Designing a minibinder against a DUF4864 domain-containing protein

An aspartate stands out in this site on a DUF4864 domain-containing protein from Alphaproteobacteria: it is a charged loop residue beside largely nonpolar strands and helices. The binder is a helical miniprotein of 65 residues. All structures and binding effects here are computed, not measured.

Target sequence: MRRTLIGLWLLLALGWAGAAARAAEPPDAADSAAIRTVIDSQIAAFRRDDGAAAFAHAAPAIQQMFGTVDQFMAMVRGGYQPVYRPQAYRFGDISLVGDLIVQKVHIVGPDGRAVTAFYTMEKQPDGTWRIAGCALGAPEEQSA

Starting binder: QDFEEFYEEMMEELAGEDEEFIEEFQEQFEFFYNIFEEAGNPPPFPQRFWFKLMRRRFRRRMKRR

Backbone model:
């Protein structure tokens, strides 16, 4: 019921054609490679328990939210096991959601279960990329 | 806090904003809501961190306008 109502609100807004210009620009090949490198580097930092390196890849809003490297790492160990200790992962497609750039990563977690990680990526003023969020969702292949 | 409470709170905070800005919130909310709903049994990371992140994002933008 409420999911339908939310969708109806979005449909009512489609009459504002000028709003389409606010969508994020798709990353080009160089930016897409940089995004993947940042995610690769953070996962590598988690594997070595290099909290400072992992925290450095987080966008300023994430850093401010957790405050310290130790608090950030505690959250990752407690709630993000598939990205903390993946058995395997591969990059999927990028989604553009308004001004958000969202990189999919298909992960097999340490318990052998598949998840899809949705990384919100943020380009910094200096042109580098940081991770502004990560949501864990259902695997895309749910049948064998 | 659940997704319905969060949505209602944000819509109240955004009530004075233009329709384009409200629509952007609704689009992003629906995208992540569907991710969590399709997961069924969400991962141990609490939904409240996502709510804080989303709330912070839109509040920061409201202050700049």
């Amino acid at each position: 019921m409420r999911r339908t109502l939310i969708g109806l609100w979005l449909l009512l807004a489609l009459g504002w054609a000028g709003a389409a210009a606010r969508a994020a620009e798709p990353p080009d090949a160089a930016d897409s490679a940089a995004i993947r490198t940042v995610i690769d580097s953070q996962i590598a930092a988690f594997r070595r328990d290099d909290g400072a390196a992992a925290f450095a890849h987080a966008a300023p809003a994430i850093q401010q939210m957790f405050g310290t490297v130790d608090q950030f790492m505690a959250m990752v160990r407690g709630g993000y096991q598939p990205v903390y200790r993946p058995q395997a992962y591969r990059f999927g497609d990028i989604s553009l959601v308004g001004d958000l750039i969202v990189q999919k990563v298909h992960i097999v977690g340490p318990d052998g279960r598949a998840v899809t990680a949705f990384y919100t990526m943020e380009k910094q003023p200096d042109g580098t990329w940081r991770i502004a969020g990560c949501a864990l969702g259902a695997p895309e292949e749910q049948s064998a | 806090q659940d997704f319905e409470e969060f949505y209602e709170e944000m819509m109240e905070e955004l009530a004075g904003e233009d329709e384009e800005f409200i629509e952007e919130f609704q689009e992003q909310f629906e995208f992540f809501y569907n991710i969590f709903e399709e997961a069924g049994n969400p991962p141990p990371f609490p939904q409240r961190f996502w709510f804080k992140l989303m709330r912070r994002r839109f509040r920061r933008r409201m202050k700049r306008r």

The aspartate is the target's D99. Each step mutates the binder and compares the result with the incumbent, the best design so far.

Step 1. How does E24W change binding to the target? Prediction: it erodes binding severely. Binder E24, in helix 2, sits near target D99, where like charges should repel. Tryptophan removes that charge, yet the variant has no reliable pose, so easing the repulsion is evidently not enough.

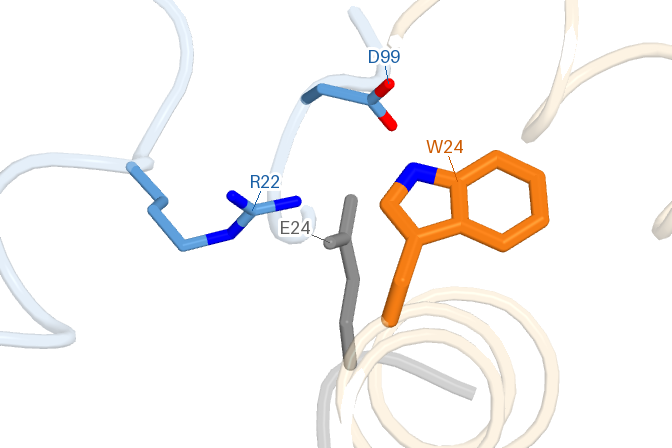
E24W laid onto the earlier pose near target R22 and D99, with the old side chain gray, the new one orange and target residues blue. Each close-up shows one of several predicted models, with close polar atoms joined by dashes; the text counts only contacts that most of the models share.

Step 2. Does the E19L/E24Y variant hold the target more tightly? Prediction: seemingly not; its grip loosens greatly. Binder E19 rests against target W16, a plausible partner for leucine, while tyrosine puts another ring at 24. No dependable complex emerges, and the two effects cannot be separated.

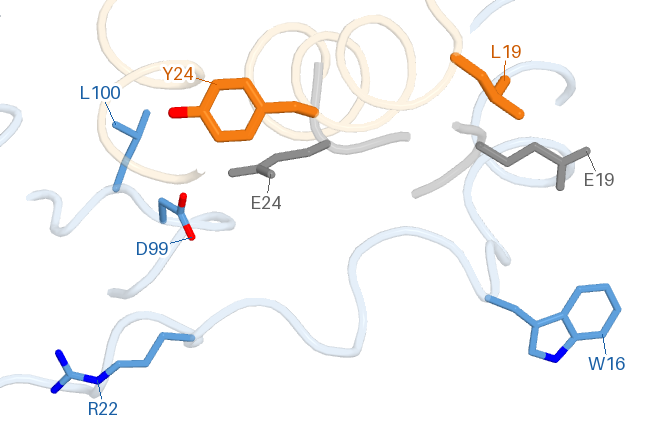
E19L and E24Y with target W16, R22, D99 and L100.

Step 3. Does E24V/F45H/L53M compromise binding relative to the incumbent? Prediction: yes, badly. In binder helix 3, F45 lies against target M75 and Y80, and L53 against target I62 and M65. A more polar histidine and a more flexible methionine may suit these greasy patches less well, but the uncertain pose leaves the cause open.

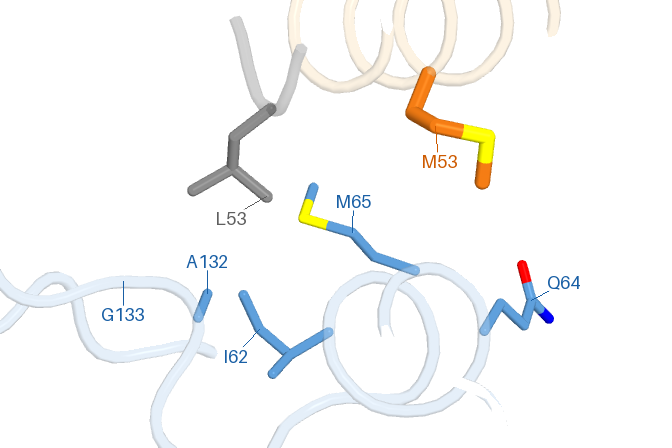
L53M laid onto the earlier pose near target I62, Q64 and M65.

Step 4. What does E4R/E24K/P43L do to binding? Prediction: it weakens binding sharply. Lysine at 24 could in principle pair with target D99. However, binder E4 in helix 1 touches target R2, which arginine might repel, and the binder's loop residue P43 only grazes target G79. The model cannot place this variant with confidence.

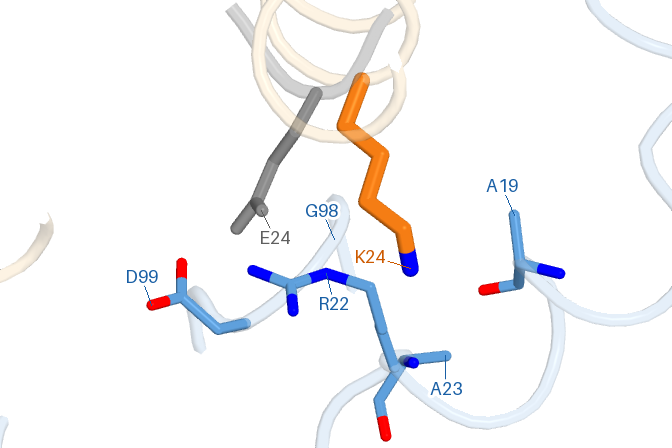
E24K laid onto the earlier pose near target R22, G98 and D99.

Step 5. Does E20R/E24M/P43V tighten the binder's hold? Prediction: seemingly not; the hold is far looser. Binder E20 lies against target R22, so arginine brings like charges together. That might outweigh any benefit from a neutral residue at 24, though there is no trustworthy pose to check. The starting design remains the incumbent.

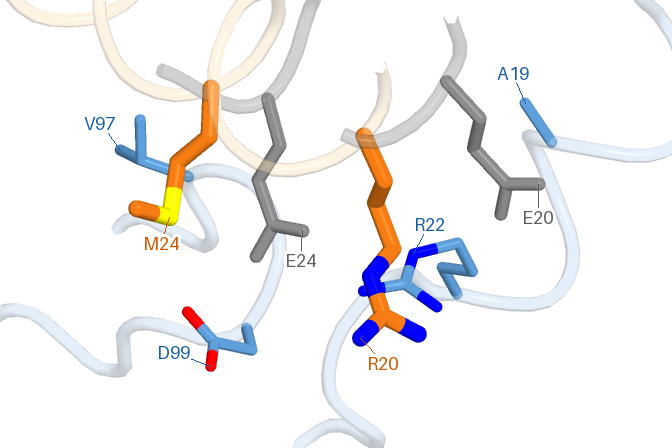
E20R and E24M laid onto the earlier pose near target R22, V97 and D99.

Step 6. Does Q28I/P43A set binding back? Prediction: no, it is an improvement. Binder I28 gives up glutamine's hydrogen bond to target D99 but stays against target V97 and L100, natural partners for a nonpolar side chain. A43 makes no lasting contact, while binder F49 newly reaches target M75 and Y80. Either mutation could be responsible, and both carry forward.

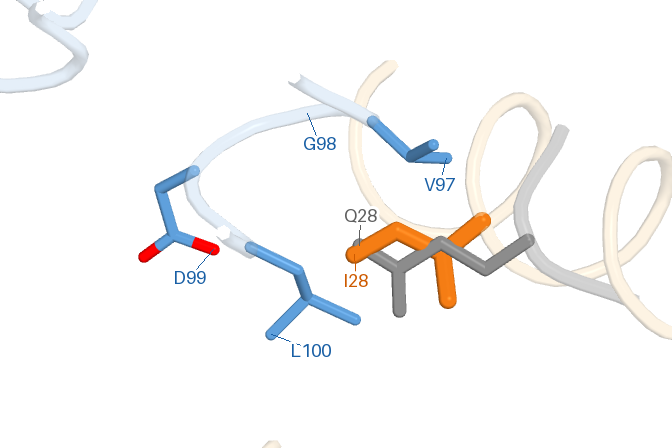
Q28I with target V97, G98, D99 and L100.

Step 7. How does F31R/L53W affect binding? Prediction: it erodes binding heavily. Binder F31 covers target V97 and F118, an oily surface ill suited to arginine's charge. Tryptophan adds considerable bulk where binder L53 meets target M65. Either could explain why no convincing pose remains.

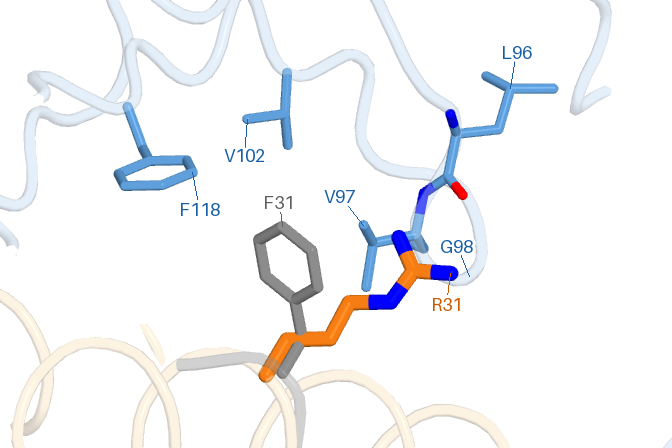
F31R laid onto the earlier pose near target V97, V102 and F118.

Step 8. Does the E23D/I28V/I35Q variant grip more firmly? Prediction: seemingly not; its grip slackens greatly. The binder shifts, and position 23 loses its faint touch on target A17. Binder V28 still meets target V97 and L100, and binder Q35 still meets target F118. The partners persist, but a smaller side chain and a polar one probably cover them less well.

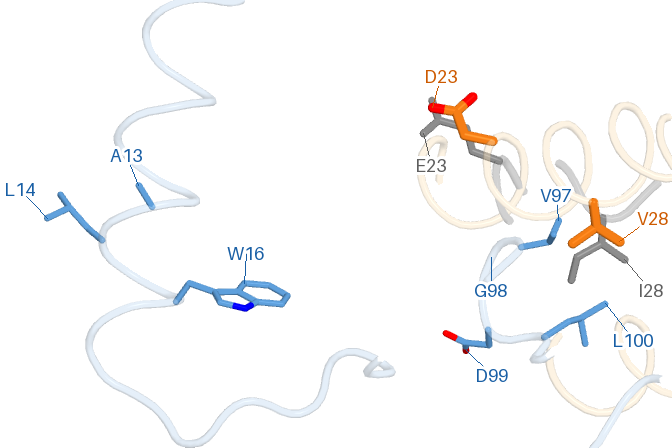
E23D and I28V with target W16, V97, D99 and L100.

Step 9. Does F45I compromise binding? Prediction: no, it improves binding. Binder I45 keeps target M75 and trades Y80 for G78 and G79. Glycines leave the backbone exposed, and a compact side chain may nestle there better than a ring. Binder P46 also gains target G79, while binder Q26 and E30 pick up target L12 and W9, respectively. F45I joins the incumbent.

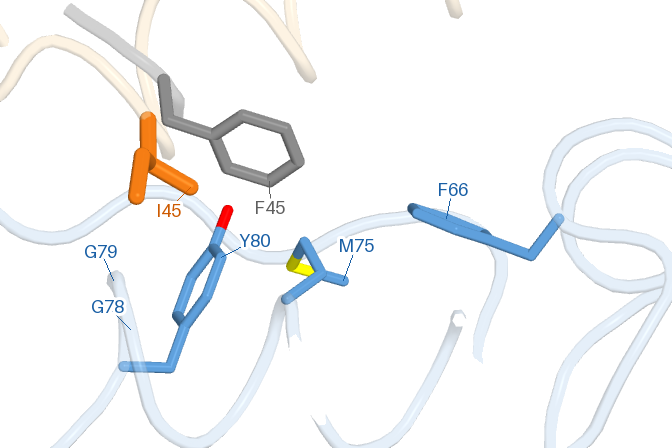
F45I with target M75, G78, G79 and Y80.

Step 10. How does F31Y/F32A/I35F alter binding? Prediction: it weakens binding drastically. These helix 2 residues face the target's strands: 31 meets V97 and F118, 32 meets L100 and A135, and 35 meets F118. Adding a hydroxyl, removing a ring and enlarging a neighbor may together spoil the fit, but no credible pose is available to show how.

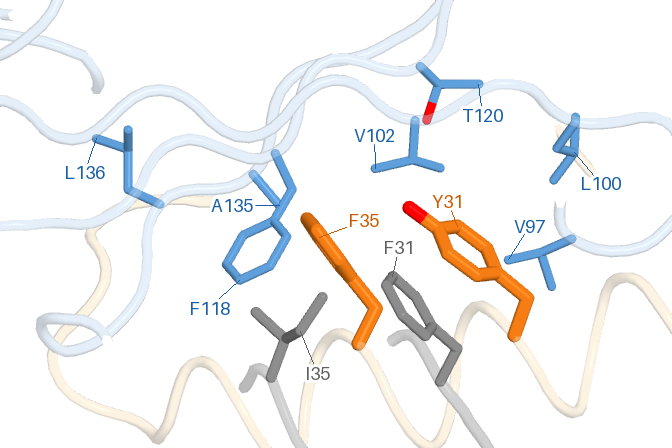
F31Y and I35F with target V97, F118 and A135.

Step 11. Does F32I/E38D/R61I give a tighter hold? Prediction: seemingly not; it gives a much looser one. Binder I32 loses target L100 and only brushes A135, suggesting that the ring's reach matters. Position 38 still just skims target A138, and 61 loses its marginal contact with target D99. The binder moves, and new contacts, including binder W50 with target T120, fail to compensate.

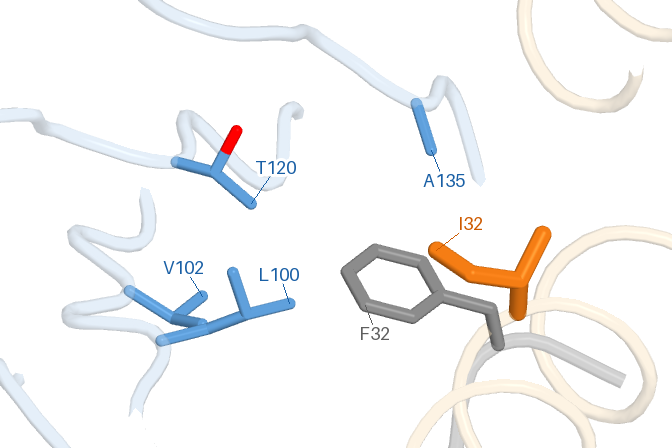
F32I with target L100, V102, T120 and A135.

Step 12. Does Y7F/F36K harm binding relative to the incumbent? Prediction: yes, severely. Binder Y7 touches target L5 and binder F36 rests on target A135, but neither replacement keeps a steady contact. Lysine is probably a poor match for that nonpolar spot, though its effect is not isolated. As the pose changes, binder E27 also loses its hydrogen bond to the backbone of target G98.

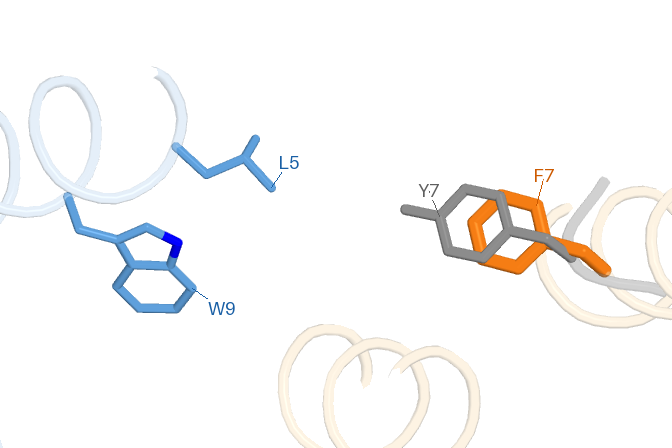
Y7F with target L5 and W9.

Step 13. What effect does F32Y have on binding? Prediction: it erodes binding. Binder Y32 keeps target A135 and forms a hydrogen bond to target T120, but lets go of L100. Binder Q26 also leaves target L12. A hydroxyl must shed water to enter an interface, so the new bond may not repay that cost and the lost packing.

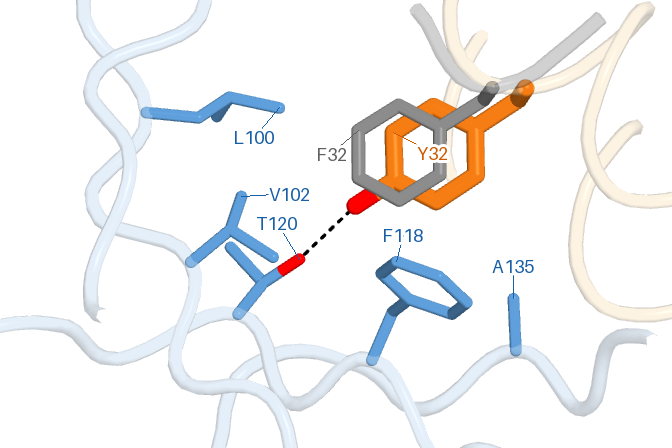
F32Y with target L100, T120 and A135.

Step 14. Does the F31L variant hold on more tightly? Prediction: seemingly not; its grip loosens markedly. Leucine still touches target V97 and F118, but the binder shifts and loses contacts with target W9, L12 and A135. This lone mutation suggests that being nonpolar is insufficient here: the broad, flat ring may help seat helix 2.

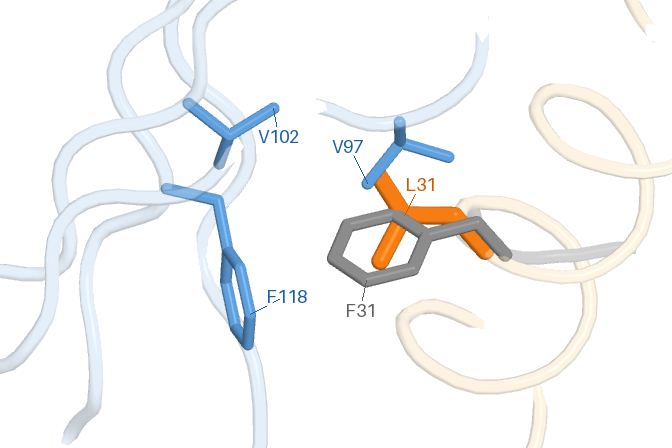
F31L with target V97, V102 and F118.

Step 15. Does E24L/F29Y/F49L compromise binding? Prediction: no, it strengthens binding. Binder L24 lies against target G98 and D99 without glutamate's repulsion. Binder L49 keeps target F66, M75 and Y80 while releasing I62 and M65. Position 29 leaves target W9, and other contacts with target W9 and L12 vanish, so they appear dispensable. All three mutations carry forward, with the credit undivided. Earlier replacements at 24 fare badly, but they differ in both side chain and surrounding sequence.

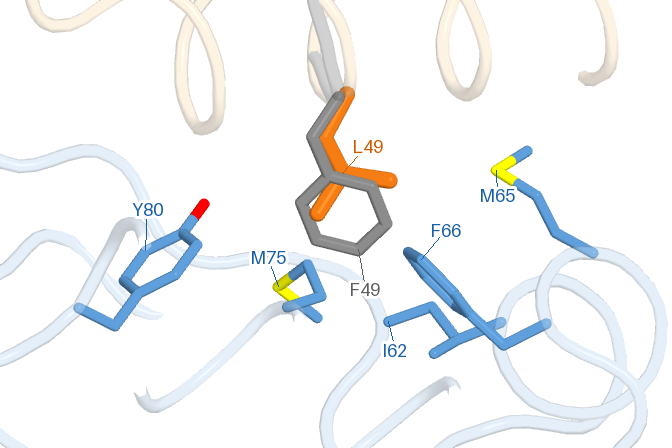
F49L with target I62, M65, F66, M75 and Y80.

Step 16. How does F32Y/R64A change binding? Prediction: it leaves binding about as it is. Binder Y32 again trades target L100 for a hydrogen bond to T120, and position 64 has no stable contact before or after. The contacts do not explain why tyrosine fares better than in step 13; the changed incumbent or R64A could be the reason. Neither mutation is kept.

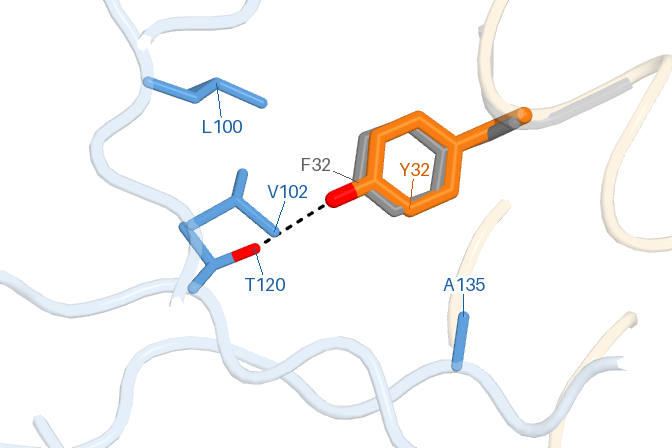
F32Y with target L100, V102, T120 and A135.

The best design overall comes from step 15 and carries E24L/Q28I/F29Y/P43A/F45I/F49L. It is predicted to bind far better than the start, with a confidently modelled interface.

Final binder: QDFEEFYEEMMEELAGEDEEFIELFQEIYEFFYNIFEEAGNPAPIPQRLWFKLMRRRFRRRMKRR

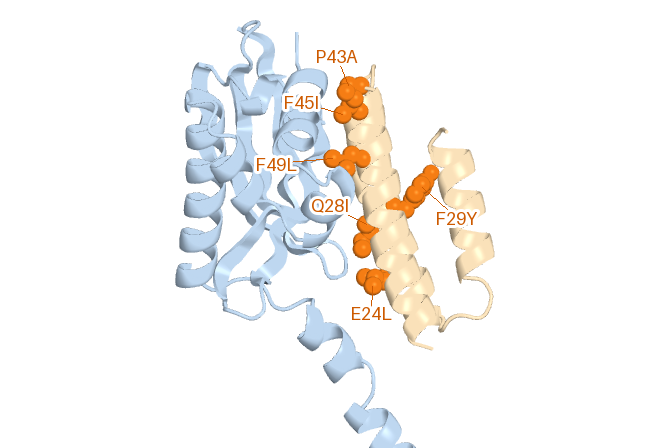
The final complex, with the target pale blue, the binder pale orange and side chains that differ from the start as orange spheres.

What does this target want from a binder? The predictions favor nonpolar cover on two surfaces. On the target's strands, binder helix 2 supplies I28 against V97 and L100, F31 against V97 and F118, F32 against L100 and A135, I35 against F118, and F36 against A135. The case for phenylalanine is clearest at 31; at 32, tyrosine at best matches it. Around target I62, M65, F66, M75 and G78 to Y80, binder helix 3 does well with aliphatic I45, L49 and L53.

Near target D99, the favored design places neutral L24 and forms salt bridges through binder R57 and R61. Binder E27 hydrogen-bonds to the backbone of target G98, and binder R56 to target Q64, although no step tests these polar contacts in isolation.

The predictions argue against shrinking the rings at 31 and 32 and, less directly, against polar or charged side chains at 31, 35 and 36. They also caution against assuming that removing a repulsion or adding a hydrogen bond will help by itself.